# Fitting a nanobody to a TetR-type helical surface

This site on an HTH TetR-type domain-containing protein posed a mixed chemical problem. Its helices interleave small nonpolar patches with charged and amide side chains, so a binder has to bury the former without stranding the latter. All structures and binding outcomes here were computed, and none was measured in an assay.

Target sequence: MGRTSDAKEKILAAARSLIEARGYSALGVAEICTAAGVPKGSFYHFFDSKESLALAVVDEHWAAQKRDWTRVLEGDAAPLDRLRQLFEQTEAAQHTAQQGCGTVSGCLFGNLTLELSNQTEAVRARLQEIFEAQIDMVESVVAEARERGDATVTDTREAARAVVAQLEGQVLFAKLYNNTGRLSPLWHNCRALLGATAA

Starting nanobody: QVQLVESGGGLVQAGGSLRLSCAASGSISNFYFMGWYRQAPGKQRELVAAINEAGIINYADSVKGRFTISRDNAKNTVYLQMNSLKPGDTAVYYCNLVGITDVQARHYWGQGTQVTVSS

Co-folded model of the target and the binder:
């Protein structure tokens, strides 16, 4: 653990927390450095701009999320059970975040999509790639479920997109209502979207 | 990888004060919040207070107005100032660090420090 790598990690964590609490657009570089506990000049050692920081926050979060999604969606259970696990783990993680902060934080990617898609082309493009990658991962599970006879959908890509949209929408509502219980219908709703033949 | 070292516990009379500290070291990627839990004999471990990098704080109802959590971001250290202590605050106090992705919450725990409040 070097001092330089510690400072960059602190800036990224502070930026993530501040974006979740206050949104991206209102944040200043000085405020981020203060929250990170680093000298105000340290930011430009690591990042060319606030935009490059936002991309780095997105990339760090996606790398961790992709690893966790892979662990869940490529696990040993039947394919629809793996999707159920993803939803249950999402609810548990949002609940833990609410316990620590008092509020449901939502999805970083969903939050930034709403705030920045019409403002910063680089962030929009990166979020598109990330959501398409999520849809790819869900589609692989849906296709496996259909091959086994567990799901009846004909267009696996459209079904996967609907599942990702349902997940993002319910996380948005959990944030809106400050109630992680909004996520409990996810499994039931996604079974309907997939034409699931088993419980 | 993440190590948490608590200090500041001890014996104090009711109405007194103590200040706990917890220093975090190691790789802290996906960091979300730090805080304090406590566990009295025969009881479940319960949240006392938590603070995140943005300065958002959450307190248990039982300690609001008496305890104050704060952090020194440069030192990766959180503090719990405990005032107006009551015998019911007697417990082992554990530092906690939580890392969160959208589907994974991971808790890291310190070894605990004893707080004993005598009447």
């Amino acid at each position: 653990m070097g001092r330089t790598s510690d400072a960059k990690e602190k800036i990224l964590a502070a930026a993530r927390s501040l974006i979740e609490a206050r949104g991206y657009s209102a944040l200043g570089v000085a405020e981020i450095c203060t929250a990170a506990g680093v000298p105000k000049g340290s930011f430009y050692h690591f990042f060319d701009s606030k935009e490059s920081l936002a991309l780095a926050v997105v990339d760090e979060h996606w790398a961790a999320q992709k690893r966790d999604w892979t662990r869940v969606l490529e696990g040993d259970a039947a394919p629809l059970d793996r999707l159920r696990q993803l939803f249950e783990q999402t609810e548990a993680a949002q609940h833990t975040a609410q316990q620590g902060c008092g509020t449901v934080s939502g999805c970083l990617f969903g939050n930034l999509t709403l705030e920045l898609s019409n403002q910063t082309e680089a962030v929009r493009a990166r979020l598109q790639e990330i959501f398409e990658a999520q849809i790819d991962m869900v589609e692989s599970v849906v296709a496996e479920a259909r091959e086994r006879g567990d799901a009846t959908v004909t267009d696996t890509r459209e079904a996967a997109r609907a599942v990702v949209a349902q997940l993002e929408g319910q996380v948005l509502f959990a944030k809106l209502y400050n109630n992680t219980g909004r996520l409990s219908p996810l499994w039931h709703n996604c079974r309907a979207l997939l034409g699931a033949t088993a419980a | 990888q993440v190590q948490l070292v608590e200090s500041g516990g001890g014996l104090v009379q009711a109405g007194g004060s103590l200040r706990l500290s917890c220093a975090a070291s190691g790789s802290i990627s996906n960091f979300y919040f730090m805080g304090w839990y406590r566990q009295a004999p025969g009881k479940q471990r319960e949240l006392v207070a938590a603070i995140n990098e943005a300065g958002i704080i959450n307190y248990a109802d039982s300690v609001k107005g008496r305890f104050t959590i704060s952090r020194d971001n440069a030192k990766n250290t959180v503090y719990l100032q405990m005032n107006s202590l009551k015998p019911g605050d007697t417990a082992v106090y554990y530092c906690n660090l939580v890392g969160i992705t959208d589907v994974q919450a991971r808790h890291y725990w310190g070894q605990g420090t004893q707080v004993t409040v005598s009447s």

Numbering is sequential along each chain, not by an antibody scheme. Initially, CDR1 and CDR2 lay against the target's first helix and the region around its Gly100, while CDR3 reached between target Asp68 and Gln89. Each round mutated the template, meaning the best design so far.

## Round 1: Glu53Gln

When Glu53Gln went into the binder, predicted affinity rose, and the variant became the template. This CDR2 glutamate had rested on target Ala13 and Ala14, whereas glutamine kept only Ala13. Those contacts hardly explain the gain, though a neutral amide may be cheaper to desolvate there than a carboxylate.

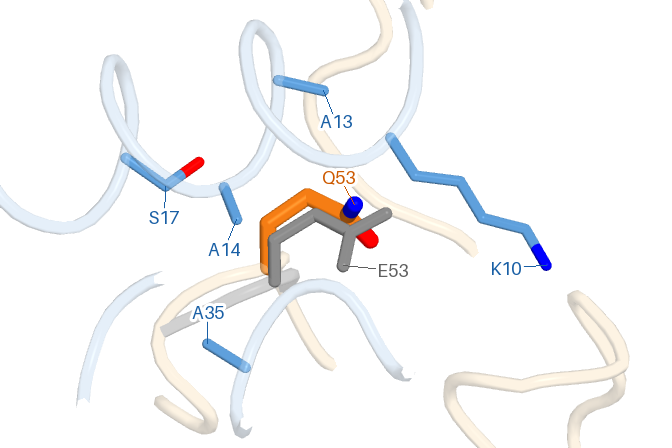
Glu53Gln, with the old side chain gray, the new one orange, and target residues including Ala13 and Ala14 blue. In every panel, a dashed line is a polar contact in that particular model; only those that persist from model to model count as bonds in the text.

## Round 2: Tyr32Thr, Asn58His, Asp102Ser, Gln104Tyr

With Tyr32Thr, Asn58His, Asp102Ser and Gln104Tyr, the modelled complex was less stable. In CDR1, threonine lost the tyrosine's hydrogen bonds to target Glu20 and Ser105, and in CDR2, histidine lost the bond to the target's Gln99 backbone. In CDR3, serine still bonded to target Trp69 but not Gln65, and the new tyrosine lay on target Asp68 as glutamine had. Any of the lost bonds could have mattered.

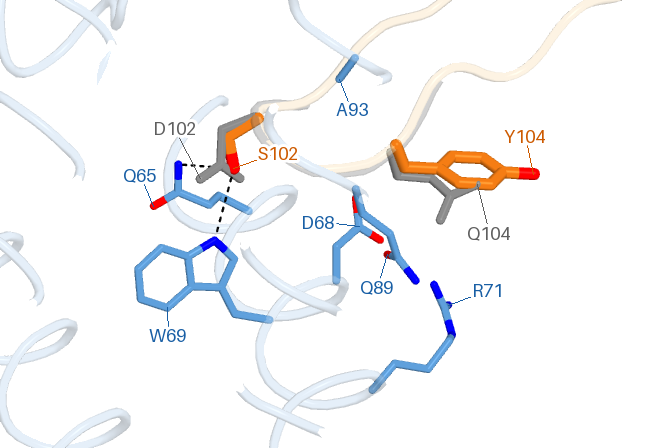
Asp102Ser and Gln104Tyr beside target Gln65, Asp68 and Trp69.

## Round 3: Ser27Lys, Ala54Phe, Asn58Leu, Val98Asn

In silico, the affinity of the Ser27Lys, Ala54Phe, Asn58Leu and Val98Asn variant declined steeply. It could not be placed reliably on the target, so there were no new contacts to read. Phenylalanine may have crowded target Ser17 and Leu18, where alanine had fitted, and a leucine side chain cannot bond to the target's Gln99 backbone.

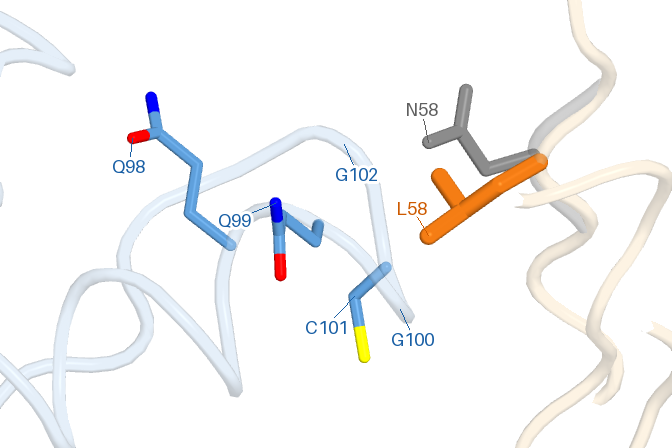
Asn58Leu, laid onto the template's pose, near target Gln99, Gly100 and Cys101.

## Round 4: Ser29Tyr, Gln53Arg

Putting in Ser29Tyr and Gln53Arg lowered predicted affinity. Where serine had made no lasting contact, the CDR1 tyrosine reached target Asp6, Glu9 and Lys10. Arginine bonded to the target's Ser17 and Ala13 backbone but approached its positively charged Arg16. That repulsion, or the loss of binder Tyr32's packing against target Arg16 and Glu20, may have outweighed the gains in this pairing.

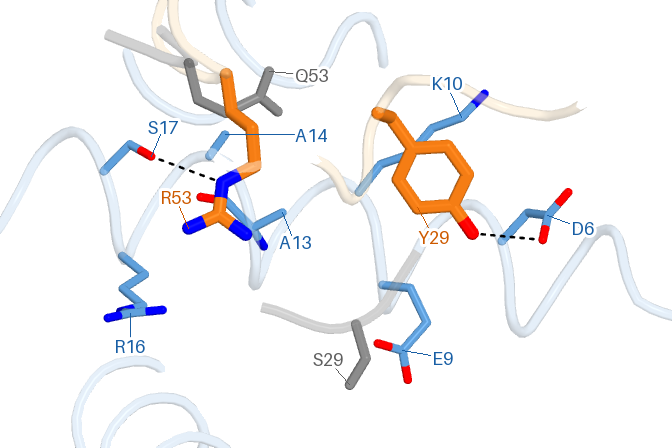
Gln53Arg and Ser29Tyr along target Asp6, Lys10, Ala13 and Arg16.

## Round 5: Gly26Lys, Ser27Arg, Tyr32Gly, Arg106Asp

Once the binder acquired Gly26Lys, Ser27Arg, Tyr32Gly and Arg106Asp, the computed complex was far less stable. The lysine found no steady partner, while the new arginine formed salt bridges with target Asp6 and Glu9. However, glycine erased the tyrosine's whole network, and aspartate gave up a CDR3 salt bridge to target Asp68. The missing ring was a plausible cause, though it was not tested alone.

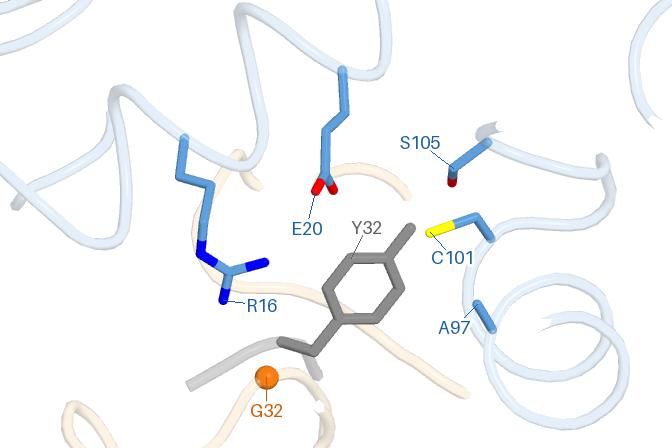
Tyr32Gly opposite target Arg16, Glu20, Ala97 and Ser105.

## Round 6: Ser27Arg, Asn58Thr

The Ser27Arg and Asn58Thr variant's computed affinity fell below the template's. This time the arginine made no persistent contact. Threonine moved the asparagine's backbone hydrogen bond from target Gln99 to Gly100, and binder Tyr32 stopped packing against target Cys101. The branched side chain perhaps suited this stretch of backbone less well.

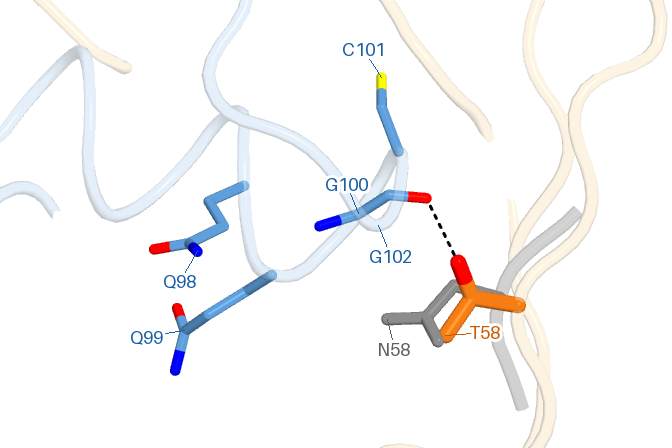
Asn58Thr beside target Gln99 and Gly100.

## Round 7: Phe33Ser, Gln53Met, Ala54Gly, Thr101Tyr

When Phe33Ser, Gln53Met, Ala54Gly and Thr101Tyr went in, predicted affinity dropped sharply. No trustworthy binding geometry emerged. In the template, the phenylalanine had covered target Thr96 and Gly100, the alanine had met target Ser17 and Leu18, and the threonine had bonded to target Asp68. Disturbing every CDR at once probably removed too much support.

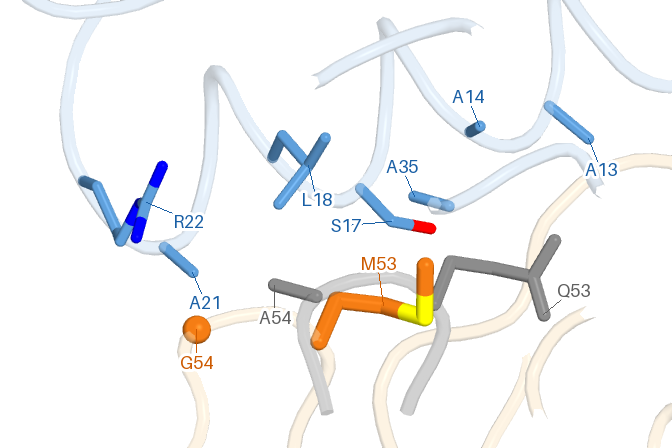
Gln53Met and Ala54Gly with target Ala13, Ser17 and Leu18.

## Round 8: Ser29Tyr, Val103Ile

With Ser29Tyr and Val103Ile, the modelled complex was more stable, and both were carried forward. Tyrosine added packing against target Asp6, Glu9 and Lys10. In CDR3, isoleucine kept valine's contacts with target Asp68, Leu86, Gln89 and Thr90 but left Trp69, and the binder backbone at 102 and 103 now bonded to target Asp68. The larger side chain may have seated the loop better, but the credit could not be divided.

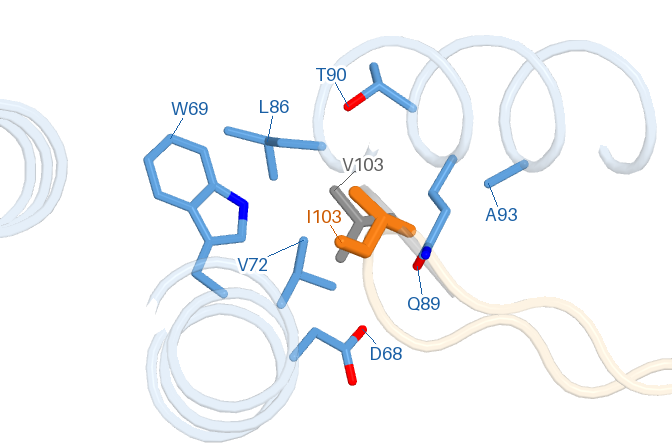
Val103Ile among target Asp68, Leu86, Gln89 and Thr90.

## Round 9: Asn52Gln

In silico, the Asn52Gln variant's affinity was on par with that of the template, which was retained. This CDR2 asparagine had only grazed target Ser17 and Cys101, and the longer glutamine settled against the cysteine. Meanwhile binder Phe33 lost target Thr96, and binder Asn58 switched its bond from target Gln99 to Gly100. Gains and losses apparently cancelled.

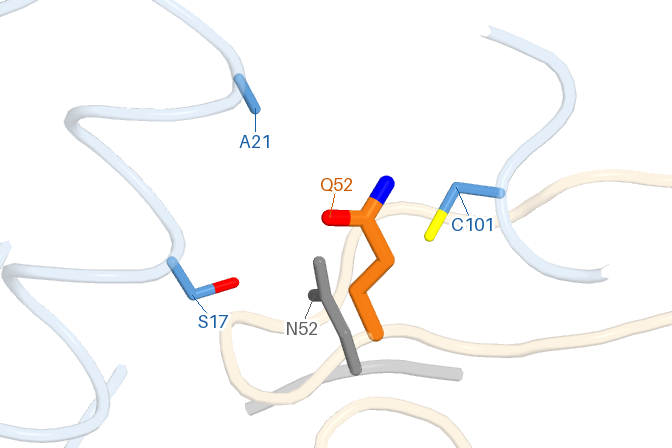
Asn52Gln near target Ser17, Ala21 and Cys101.

## Round 10: Asn52Met, Gln104His

Introducing Asn52Met and Gln104His greatly reduced predicted affinity. Methionine rested on target Cys101, while histidine, like the glutamine before it, only brushed target Asp68, Arg71 and Ala93. These contacts explain little of the decline, but CDR3 also lost its backbone bonds to target Asp68, which may have loosened the loop.

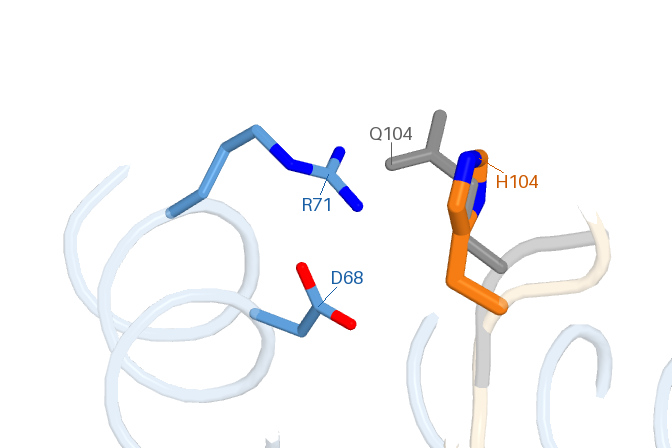
Gln104His beside target Asp68 and Arg71.

## Round 11: Phe33Leu

Once the binder carried Phe33Leu, the computed complex was less stable. Leucine kept the CDR1 contact with target Gly100 but traded Thr96 for Cys101, and the CDR3 backbone again released target Asp68. The broad, flat ring probably spanned this end of the helix better than a branched side chain could.

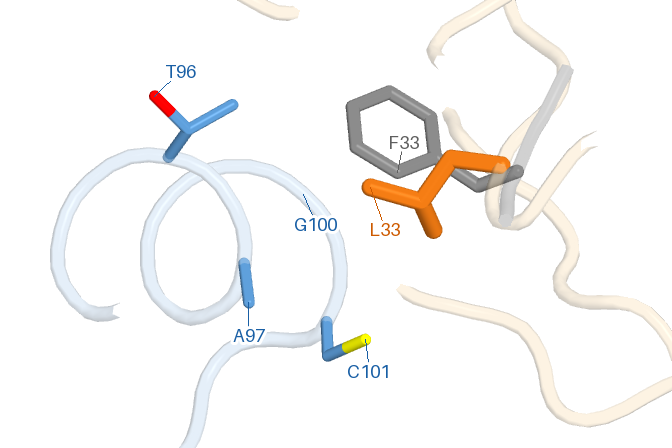
Phe33Leu against target Thr96, Gly100 and Cys101.

## Round 12: Ile103Asp

The Ile103Asp variant's modelled affinity fell far below the template's. Aspartate hydrogen-bonded to target Trp69 and still touched Leu86, but lost isoleucine's contacts with target Asp68, Gln89 and Thr90. The new bond was unlikely to repay the cost of burying a charge in a partly nonpolar pocket with an acidic neighbour.

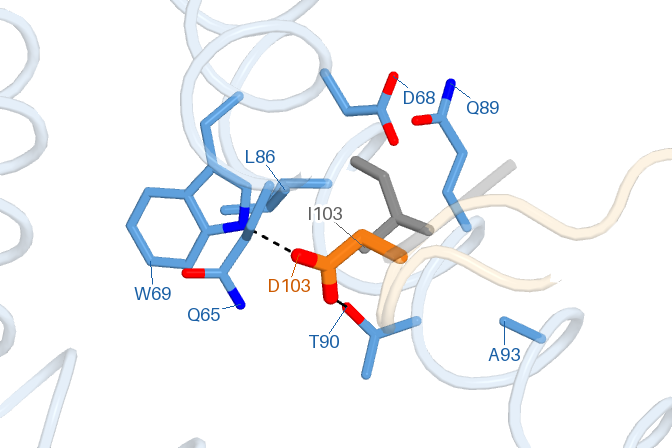
Ile103Asp among target Asp68, Trp69, Leu86 and Thr90.

## Round 13: Asp102Gly

When Asp102Gly went into CDR3, predicted affinity fell. Aspartate had hydrogen-bonded to target Gln65 and Trp69, whereas glycine merely skimmed the helix. Those bonds were apparently worth more than relief from the like charge of target Asp68, and glycine may also have made the loop floppier.

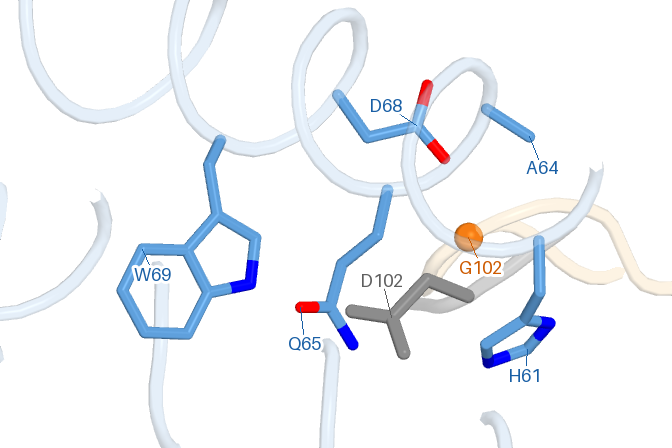
Asp102Gly facing target Gln65, Asp68 and Trp69.

## Round 14: Tyr29Phe, Ala54Thr, Asn58Ser, Ala105Ile

With Tyr29Phe, Ala54Thr, Asn58Ser and Ala105Ile, the modelled complex was much less stable. The binder shifted, moving its residue 29 from target Asp6, Glu9 and Lys10 onto Leu12, Arg16, Glu60 and His61. Threonine kept alanine's partners, and isoleucine added target Ala92 and Ala93. However, serine lost the bond to target Gln99, and CDR3 lost its backbone bonds to target Asp68. The extra packing seemingly could not replace these polar anchors.

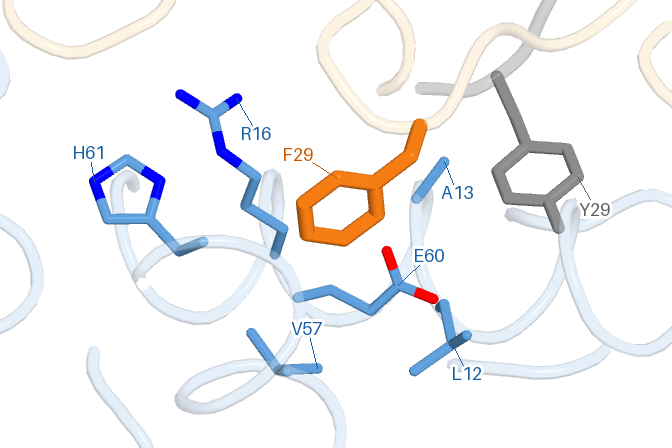
Tyr29Phe near target Leu12, Arg16, Glu60 and His61, with the old binder laid onto the new pose.

## Round 15: Asn30Phe, Gln53Arg, Gln104Phe, Arg106Glu

In silico, affinity improved with Asn30Phe, Gln53Arg, Gln104Phe and Arg106Glu, and this variant became the template. Rings replaced amides that had scarcely reached the target: binder Phe30 lay on target Glu9 and Lys10, and binder Phe104 on target Asp68, Arg71, Val72 and Gln89. Even charged side chains offer methylene groups for a ring to cover. The new arginine bonded to the target's Ala13 backbone without the charge conflict of round 4, the glutamate had no lasting partner, and framework Tyr37 gained a bond to target Gln99. Aromatic packing was a likely contributor, though nothing isolated it.

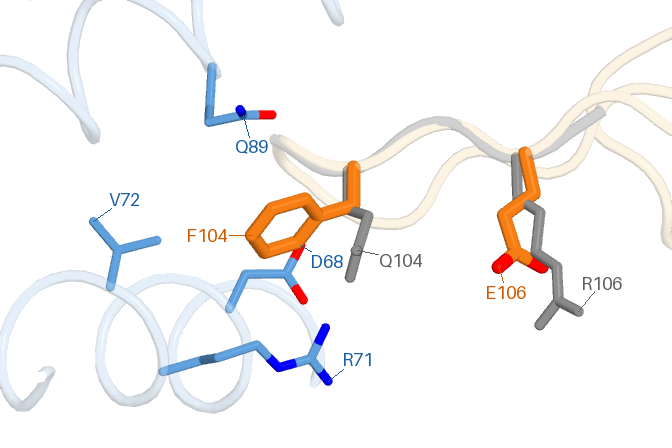
Gln104Phe and Arg106Glu with target Asp68, Arg71, Val72 and Gln89.

## Round 16: Phe30Leu, Ile100Trp

Putting in Phe30Leu and Ile100Trp cut predicted affinity severely. Leucine gave up the ring's packing and only brushed target Glu9. In CDR3, tryptophan kept isoleucine's contact with target Ala97 but exchanged Thr96 for Ala93. Lost coverage in CDR1, excess bulk in CDR3, or both could have been responsible.

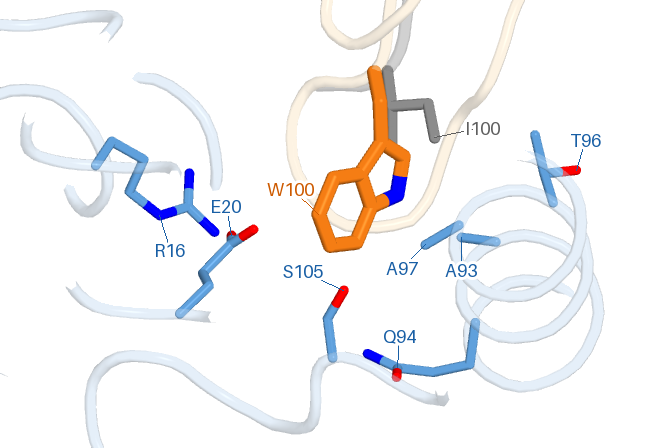
Ile100Trp beside target Ala93, Thr96 and Ala97.

## Round 17: Tyr32Phe, Asn52His, Arg53Lys, Asp102Glu

Once the binder acquired Tyr32Phe, Asn52His, Arg53Lys and Asp102Glu, the computed complex was far less stable. Phenylalanine and histidine both met target Cys101, but removing the tyrosine hydroxyl cost the bond to target Glu20. Lysine left the target's Ala13 for Ser17. Glutamate kept target Gln65, lost His61 and Trp69, and approached the like charge of target Glu168. These mostly conservative mutations seemingly spoiled a precise hydrogen-bond geometry.

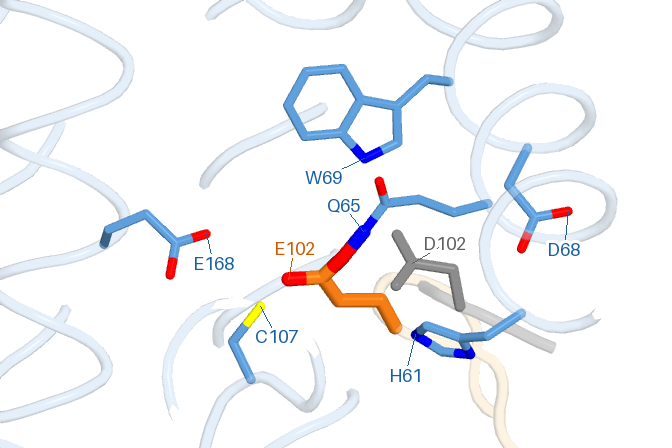
Asp102Glu among target His61, Gln65, Trp69 and Glu168.

## The resulting nanobody

The best design was the round 15 template, which was predicted to bind far better than the starting nanobody. It carried Ser29Tyr, Asn30Phe, Glu53Arg (by way of glutamine), Val103Ile, Gln104Phe and Arg106Glu.

Final sequence: QVQLVESGGGLVQAGGSLRLSCAASGSIYFFYFMGWYRQAPGKQRELVAAINRAGIINYADSVKGRFTISRDNAKNTVYLQMNSLKPGDTAVYYCNLVGITDIFAEHYWGQGTQVTVSS

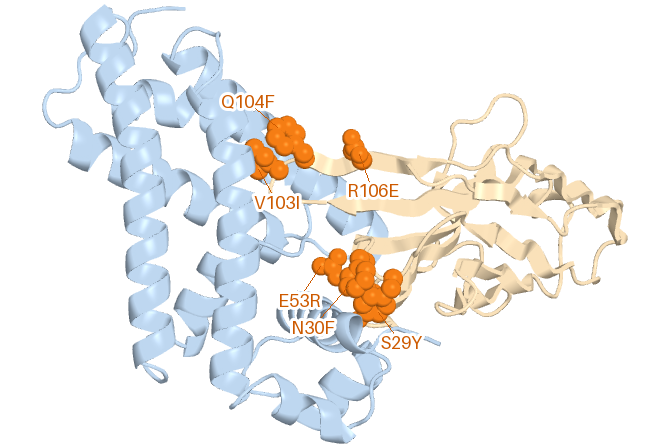
The whole final complex, with the target pale blue, the binder pale orange, and side chains that differ from the start as orange spheres.

## What this target wants from a binder

In CDR3, the predictions favored a short acid at 102, bonding to target His61, Gln65 and Trp69, and a branched hydrophobe at 103, with the loop backbone held against target Asp68. In CDR1, they preferred phenylalanine at 33, over target Thr96 and Gly100. In CDR2, they preferred glutamine to glutamate at 53, beside target Ala13. Single mutations supported each of these side-chain preferences.

Less certainly, because the mutations came in groups, they favored aromatic rings at binder positions 29, 30 and 104, arginine at 53, alanine at 54 and isoleucine at 100. They also favored keeping binder Tyr32 bonded to target Glu20, and binder Asn58 to the target's Gln99 backbone.

The predictions argued against an acid at binder position 103, against shrinking the side chains at 32, 33 or 102, and against trading a network of hydrogen bonds for peripheral salt bridges or extra packing.